# Side-chain replacements in a minibinder against a bacterial MIP18 family-like protein

The starting design was an 88-residue minibinder that rested its fourth and fifth helices against a bacterial MIP18 family-like domain-containing protein. All structures and outcomes described here were computed, and none came from an assay.

Target sequence: MSEAAGMPTEDQLRAAIRPIQDPEIHLGILDLGLIYGVQSEPNGTVRVRMTLTSPACPVGPLLQAQVHSALLKLPGVKEAKVELVWDPPWDPRTMATDDIKMELGLL

Starting binder sequence: SDAEIYRVLAEGGSEAEFVRLLEGHFERHFSPAMMRVLREHGLQRFLGYTYEFTKEAESEREFWDMLDYSMESLREMHARELAARAAR

Predicted starting complex, target first:
């Protein structure tokens, strides 16, 4: 049924995002828990739902652009839609990895 | 002009020159009200990070794709700020 033949898997989408770091704290946005969802769609579109550490985060637009650029480089991707979402609010205690929580002083 | 922005990066120009040109670009494409909001939220820091991220672009097309996407994201953040202020 999928019109997504040749589209990246969710694992491949996350792998493309993994090198991207918040430039102020130098921690990966994937490990921070900022990526709420990734998916490939049949029409050559990939979609990412992501959040930021705060709504006033000045680096947010640049992080979105980096995610967008990284996904467009993947085979089969014609369009990348990187949506900022704010619900649920980001909570590193439940969303970040243990290593990241240690870096943030939450453990 | 807009053409000078990528040329400064491609020719290895200074971060200070790039930031000055990029701020001018923002002033030409964003309203004065939006520029005030951006300055309240650390515009100069944002422009510096833009230099650091876009200097890795492998082509002029990639540079403008990244910049244009980030500017559209800034417009969305501005709209969110206005909506939040109206709800107070």
């Amino acid at each position: 049924m999928s019109e997504a033949a040749g589209m990246p898997t969710e694992d491949q989408l996350r792998a493309a995002i993994r090198p991207i770091q918040d430039p102020e704290i130098h921690l990966g946005i994937l490990d921070l828990g900022l990526i709420y969802g990734v998916q490939s769609e049949p029409n050559g579109t990939v979609r990412v739902r992501m959040t930021l550490t705060s709504p006033a985060c000045p680096v947010g637009p640049l992080l979105q652009a980096q995610v967008h650029s990284a996904l467009l480089k993947l085979p089969g991707v014609k369009e990348a839609k990187v949506e900022l979402v704010w619900d649920p609010p980001w909570d590193p205690r439940t969303m970040a990895t243990d290593d990241i929580k240690m870096e943030l002083g939450l453990l | 002009s807009d053409a000078e922005i990528y040329r400064v990066l491609a020719e290895g120009g200074s971060e200070a020159e790039f930031v000055r040109l990029l701020e001018g670009h923002f002033e030409r494409h964003f309203s004065p009200a939006m520029m005030r909001v951006l300055r309240e939220h650390g515009l100069q820091r944002f422009l510096g990070y833009t230099y650091e991220f876009t200097k890795e672009a492998e082509s002029e097309r990639e540079f403008w794709d990244m910049l244009d996407y980030s500017m559209e994201s800034l417009r969305e953040m501005h709209a969110r700020e206005l909506a939040a202020r109206a709800a107070r």

On the binder's fourth helix, F46, Y49, T50 and F53 covered a largely nonpolar patch around target P23, P58, V59 and L62. On the fifth, S70, S73, L74 and M77 surrounded target P61, while binder Y69 lay farther along the same target helix. Salt bridges joined binder R45 to target E24 and binder E62 to target K73. Each trial changed one binder residue in the baseline, the best design at that point.

## 1. Y49->Q

Binder Y49, replaced here by glutamine, had rested against target P23, E24 and V59. Predicted binding was sharply reduced, and no reliable complex emerged. Glutamine probably could not supply the flat packing surface of a ring.

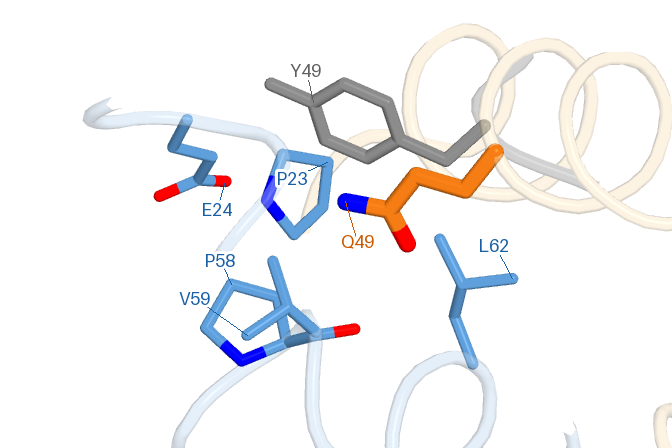
Y49->Q, with the old side chain in gray, the new one in orange, and target P23, E24, P58, V59 and L62 in blue. Throughout, dashed lines are the polar contacts of just the one model drawn; the discussion ignores those that don't recur across predictions.

## 2. R80->L

Leucine replaced binder R80, a fifth-helix residue that only grazed target W86. The variant was far less likely to bind, by the model, and could not be placed with confidence. So marginal a contact did not explain the loss.

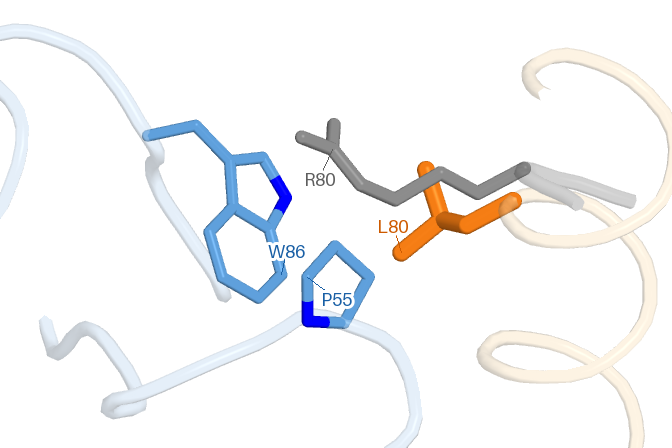
R80->L near target P55 and W86.

## 3. R45->M

Binder R45, the salt-bridge partner of target E24, became methionine. The replacement was expected to reduce affinity greatly. No dependable binding arrangement was found, suggesting that the charge pair helped position the fourth helix.

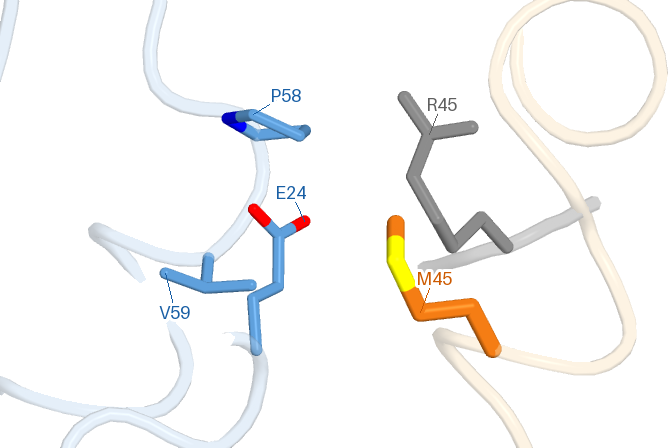
R45->M beside target E24, P58 and V59.

## 4. Y49->H

Histidine took the place of binder Y49 against target P23, E24 and V59. Predicted binding was essentially unchanged, and the starting design remained the baseline. H49 still met target P23 and E24 and hydrogen-bonded to the latter, perhaps offsetting the lost V59 contact.

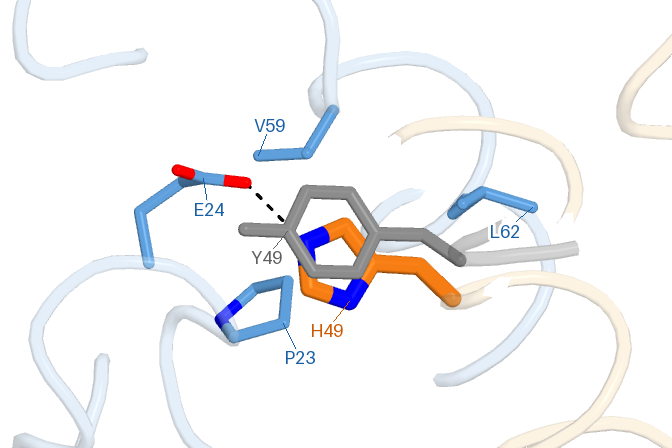
Y49->H with target P23, E24, V59 and L62.

## 5. S73->A

Binder S73, which touched target P61 and hydrogen-bonded to Q64, became alanine. The modelled interface improved, and this design became the baseline. A73 kept the proline contact without the hydrogen bond, so a small nonpolar group probably suited the site. Elsewhere, binder Y49 gained contact with target L62, while binder F46 and T50 lost it.

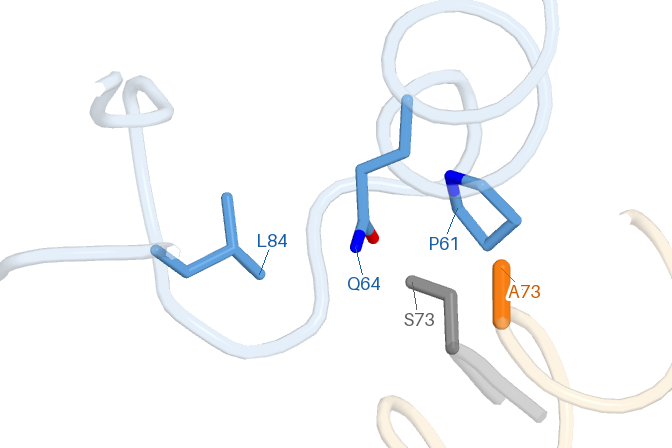
S73->A beside target P61, Q64 and L84.

## 6. F53->D

Aspartate replaced binder F53, whose ring now spanned target L62, A65, Q66 and S69. Predicted binding was reduced. D53 reached only target Q66, and its hydrogen bond there apparently could not repay the loss of broad aromatic packing.

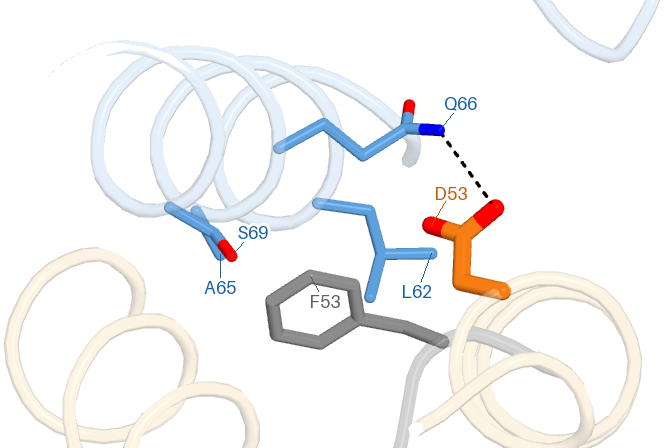
F53->D facing target L62, A65, Q66 and S69.

## 7. M77->I

Binder M77, lying against target A56 and P61, became isoleucine. By the model, binding became much less likely, with no trustworthy placement of the binder. The shorter, branched side chain may have lacked methionine's reach and flexibility.

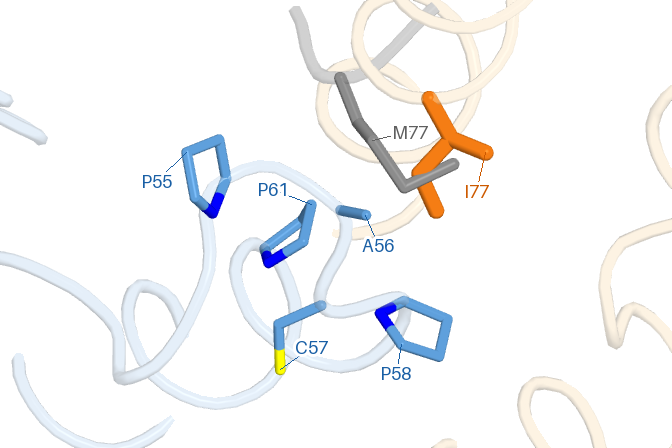
M77->I near target A56, C57, P58 and P61.

## 8. H41->N

Asparagine replaced binder H41, which brushed target A56 from the third helix. The change was expected to enhance affinity and was carried forward with S73->A. N41 only skimmed target P58, but binder F46 gained packing against target P61 and L62 as some other contacts lapsed. The benefit may therefore have been indirect.

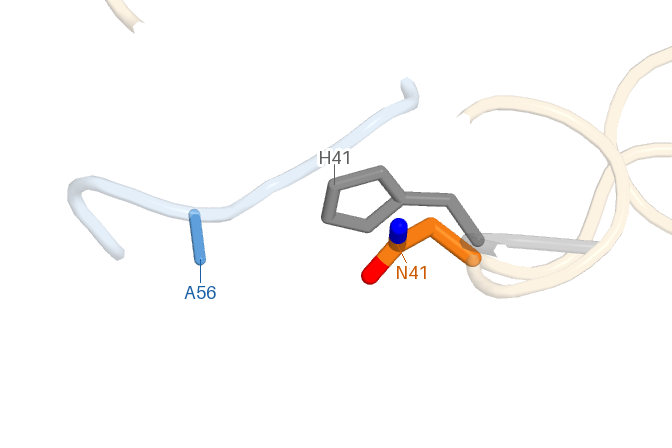
H41->N near target A56.

## 9. Y49->H

Histidine was tried again at binder Y49, which now contacted target P23, V59 and L62 and hydrogen-bonded to E24. Predicted binding stayed about level, so tyrosine was retained. H49 preserved the contacts with target P23 and E24, including the hydrogen bond, suggesting that a ring against this loop mattered more than reaching V59 and L62.

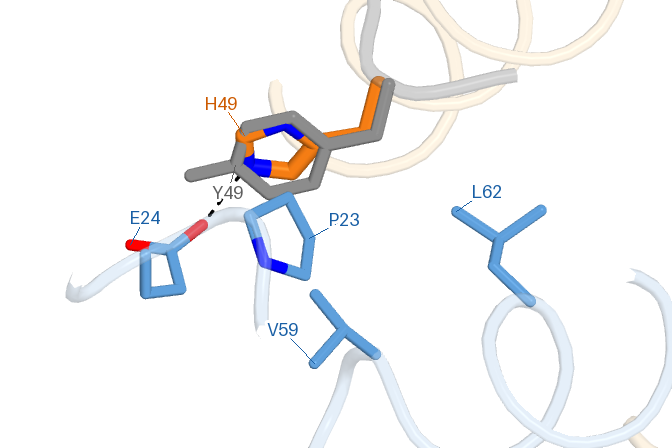
Y49->H among target P23, E24, V59 and L62.

## 10. Y69->L

Binder Y69, which lay across target Q64, A65 and H68, became leucine. The modelled interface deteriorated severely. L69 met target H68 and S69 but left Q64 and A65, and binder F46 lost contact with target P61 and L62. Hydrophobicity alone seemed a poor substitute for a broad ring.

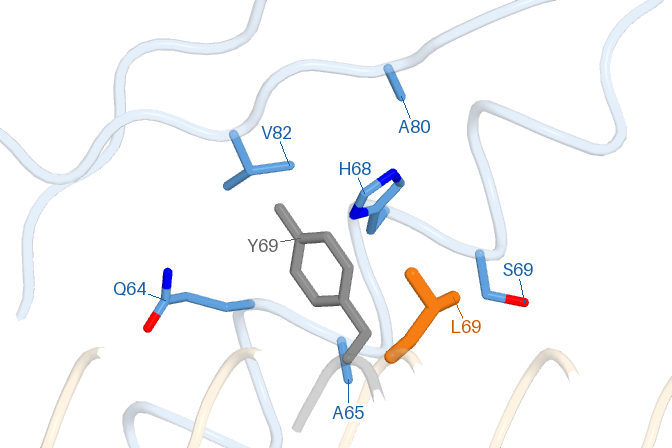
Y69->L beside target Q64, A65, H68 and S69.

## 11. L74->H

Histidine replaced binder L74 next to target P61. Expected affinity was about the same, and the baseline kept leucine. H74 maintained the proline contact, while binder Y69 gained a hydrogen bond to the backbone of target V82. The site appeared to tolerate some polarity.

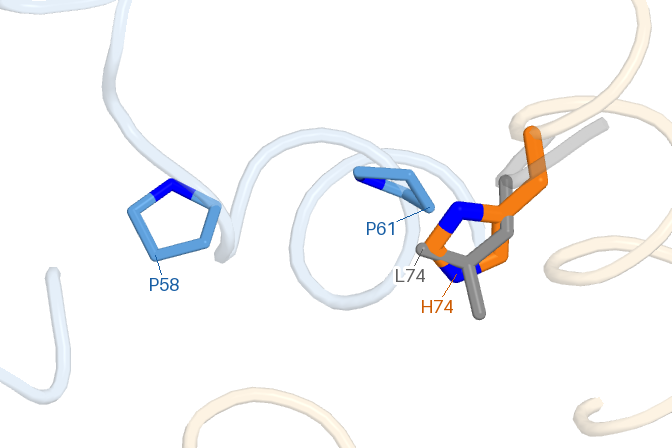
L74->H with target P58 and P61.

## 12. F46->W

Binder F46, nestled among target V59, P61 and L62, became tryptophan. Predicted binding fell steeply. W46 lay against target P58 and L62 and hydrogen-bonded to the P58 backbone, and further contacts appeared elsewhere. Despite these additions, the larger ring probably fitted the site poorly.

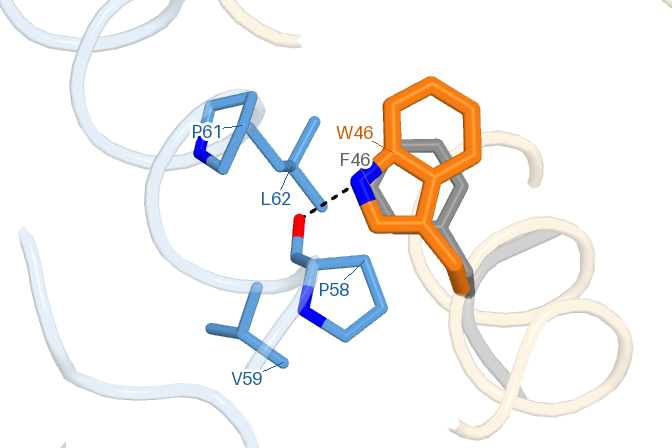
F46->W among target P58, V59, P61 and L62.

## 13. A73->K

Lysine replaced binder A73 against target P61. The model made this variant less likely to bind. K73 touched target Q64 as well as P61, but a long, charged side chain was probably costly to accommodate where a methyl group had sufficed.

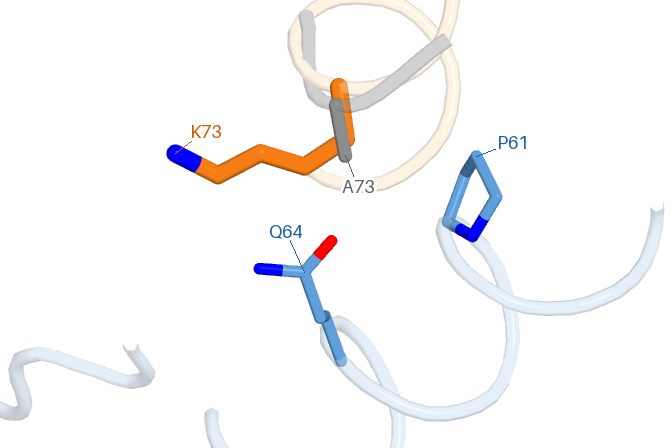
A73->K beside target P61 and Q64.

## 14. S70->L

Binder S70, by now in only faint contact with target P61 and A65, became leucine. Predicted binding was greatly improved, and the replacement joined the baseline. L70 packed against target P61, L62 and A65, probably filling a nonpolar space that serine had left open. Binder L38 and N41 also settled against target P58.

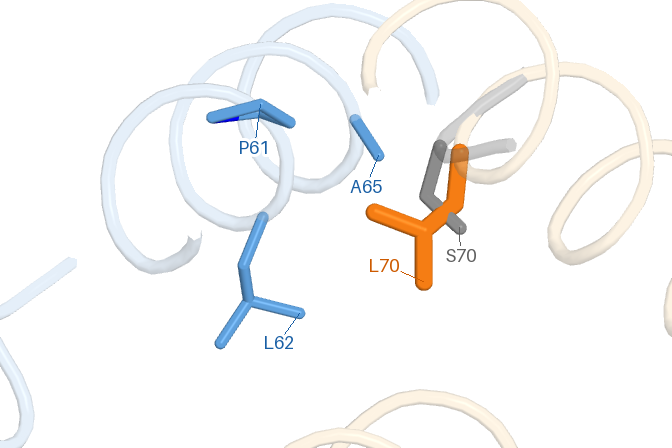
S70->L facing target P61, L62 and A65.

## 15. F46->Y

Tyrosine replaced binder F46, which now sat against target P58 and L62. A reduction in affinity was predicted. Y46 touched target L62 and hydrogen-bonded to its backbone, but it lost target P58, as did binder L38, N41 and L74. As with tryptophan, a larger, hydrogen-bonding side chain seemed to disturb the fit.

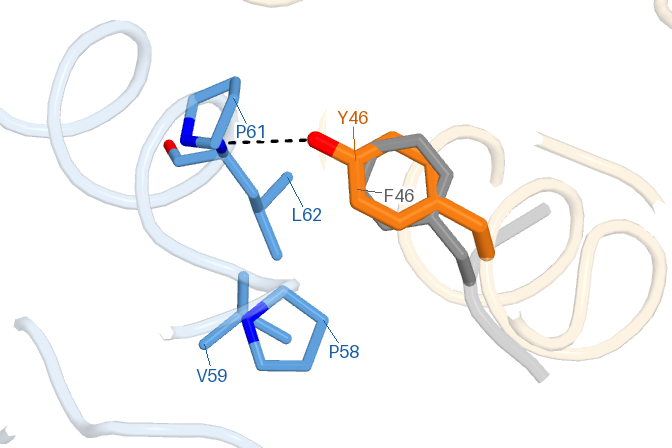
F46->Y with target P58, V59, P61 and L62.

## 16. Y69->H

Binder Y69, still covering target Q64, A65 and H68, became histidine. The modelled interface deteriorated. H69 held on to target A65 and H68 but, like leucine, missed Q64, which suggested that tyrosine's length mattered.

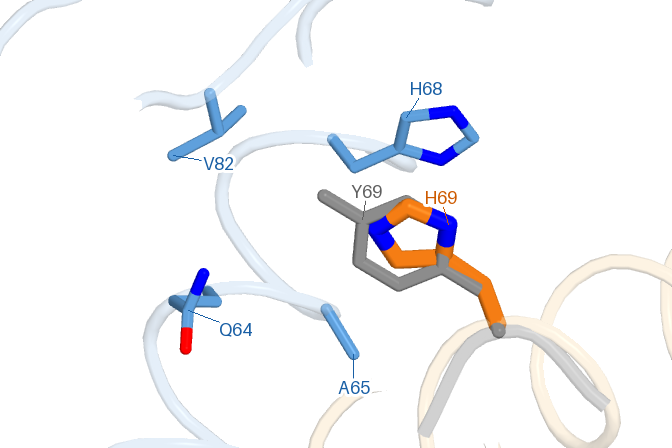
Y69->H near target Q64, A65, H68 and V82.

## 17. E62->D

Aspartate replaced binder E62, the partner of target K73. Predicted binding was effectively unchanged, and glutamate stayed. D62 kept the salt bridge, so either acid appeared long enough to reach the flexible lysine.

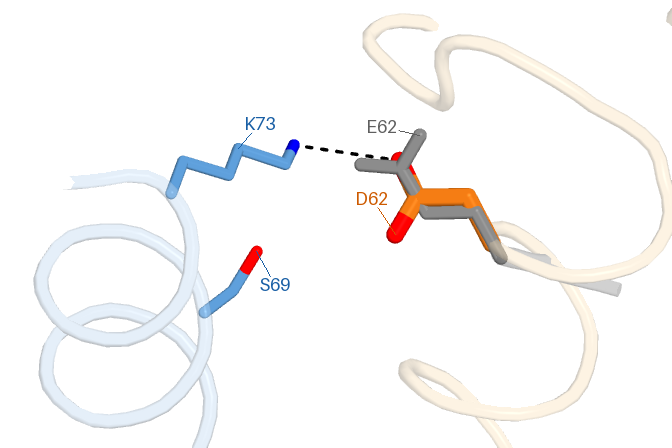
E62->D beside target S69 and K73.

## The final design and the target's preferences

The best design combined H41->N + S70->L + A73 from the S73->A replacement. By the model, it was far more likely to bind than the starting design, and its interface was predicted with confidence.

Final binder sequence: SDAEIYRVLAEGGSEAEFVRLLEGHFERHFSPAMMRVLRENGLQRFLGYTYEFTKEAESEREFWDMLDYLMEALREMHARELAARAAR

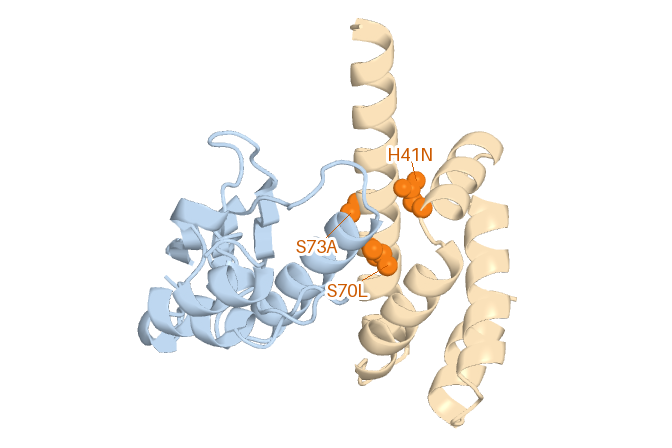
The final complex, with the target in pale blue, the binder in pale orange and the side chains changed by H41->N + S70->L + S73->A as orange spheres.

The predictions favored close nonpolar packing around target P58, P61, L62 and A65. On the binder, this meant phenylalanine at 46, leucine at 70, a small alanine at 73 and a flexible methionine at 77, with asparagine preferred to histidine nearby at 41. Around that core, they favored rings: phenylalanine at 53, tyrosine at 69, and tyrosine or histidine at 49. Arginine was preferred at binder position 45, opposite target E24, and for unclear reasons at 80. Binder position 62 accepted either acid, and 74 accepted leucine or histidine.

The predictions argued against enlarging binder F46, removing or shortening the ring at 69, dropping the ring at 49, or placing aspartate at 53 or lysine at 73. They also gave no support to trading well-fitted packing at 46 or 53 for a new hydrogen bond.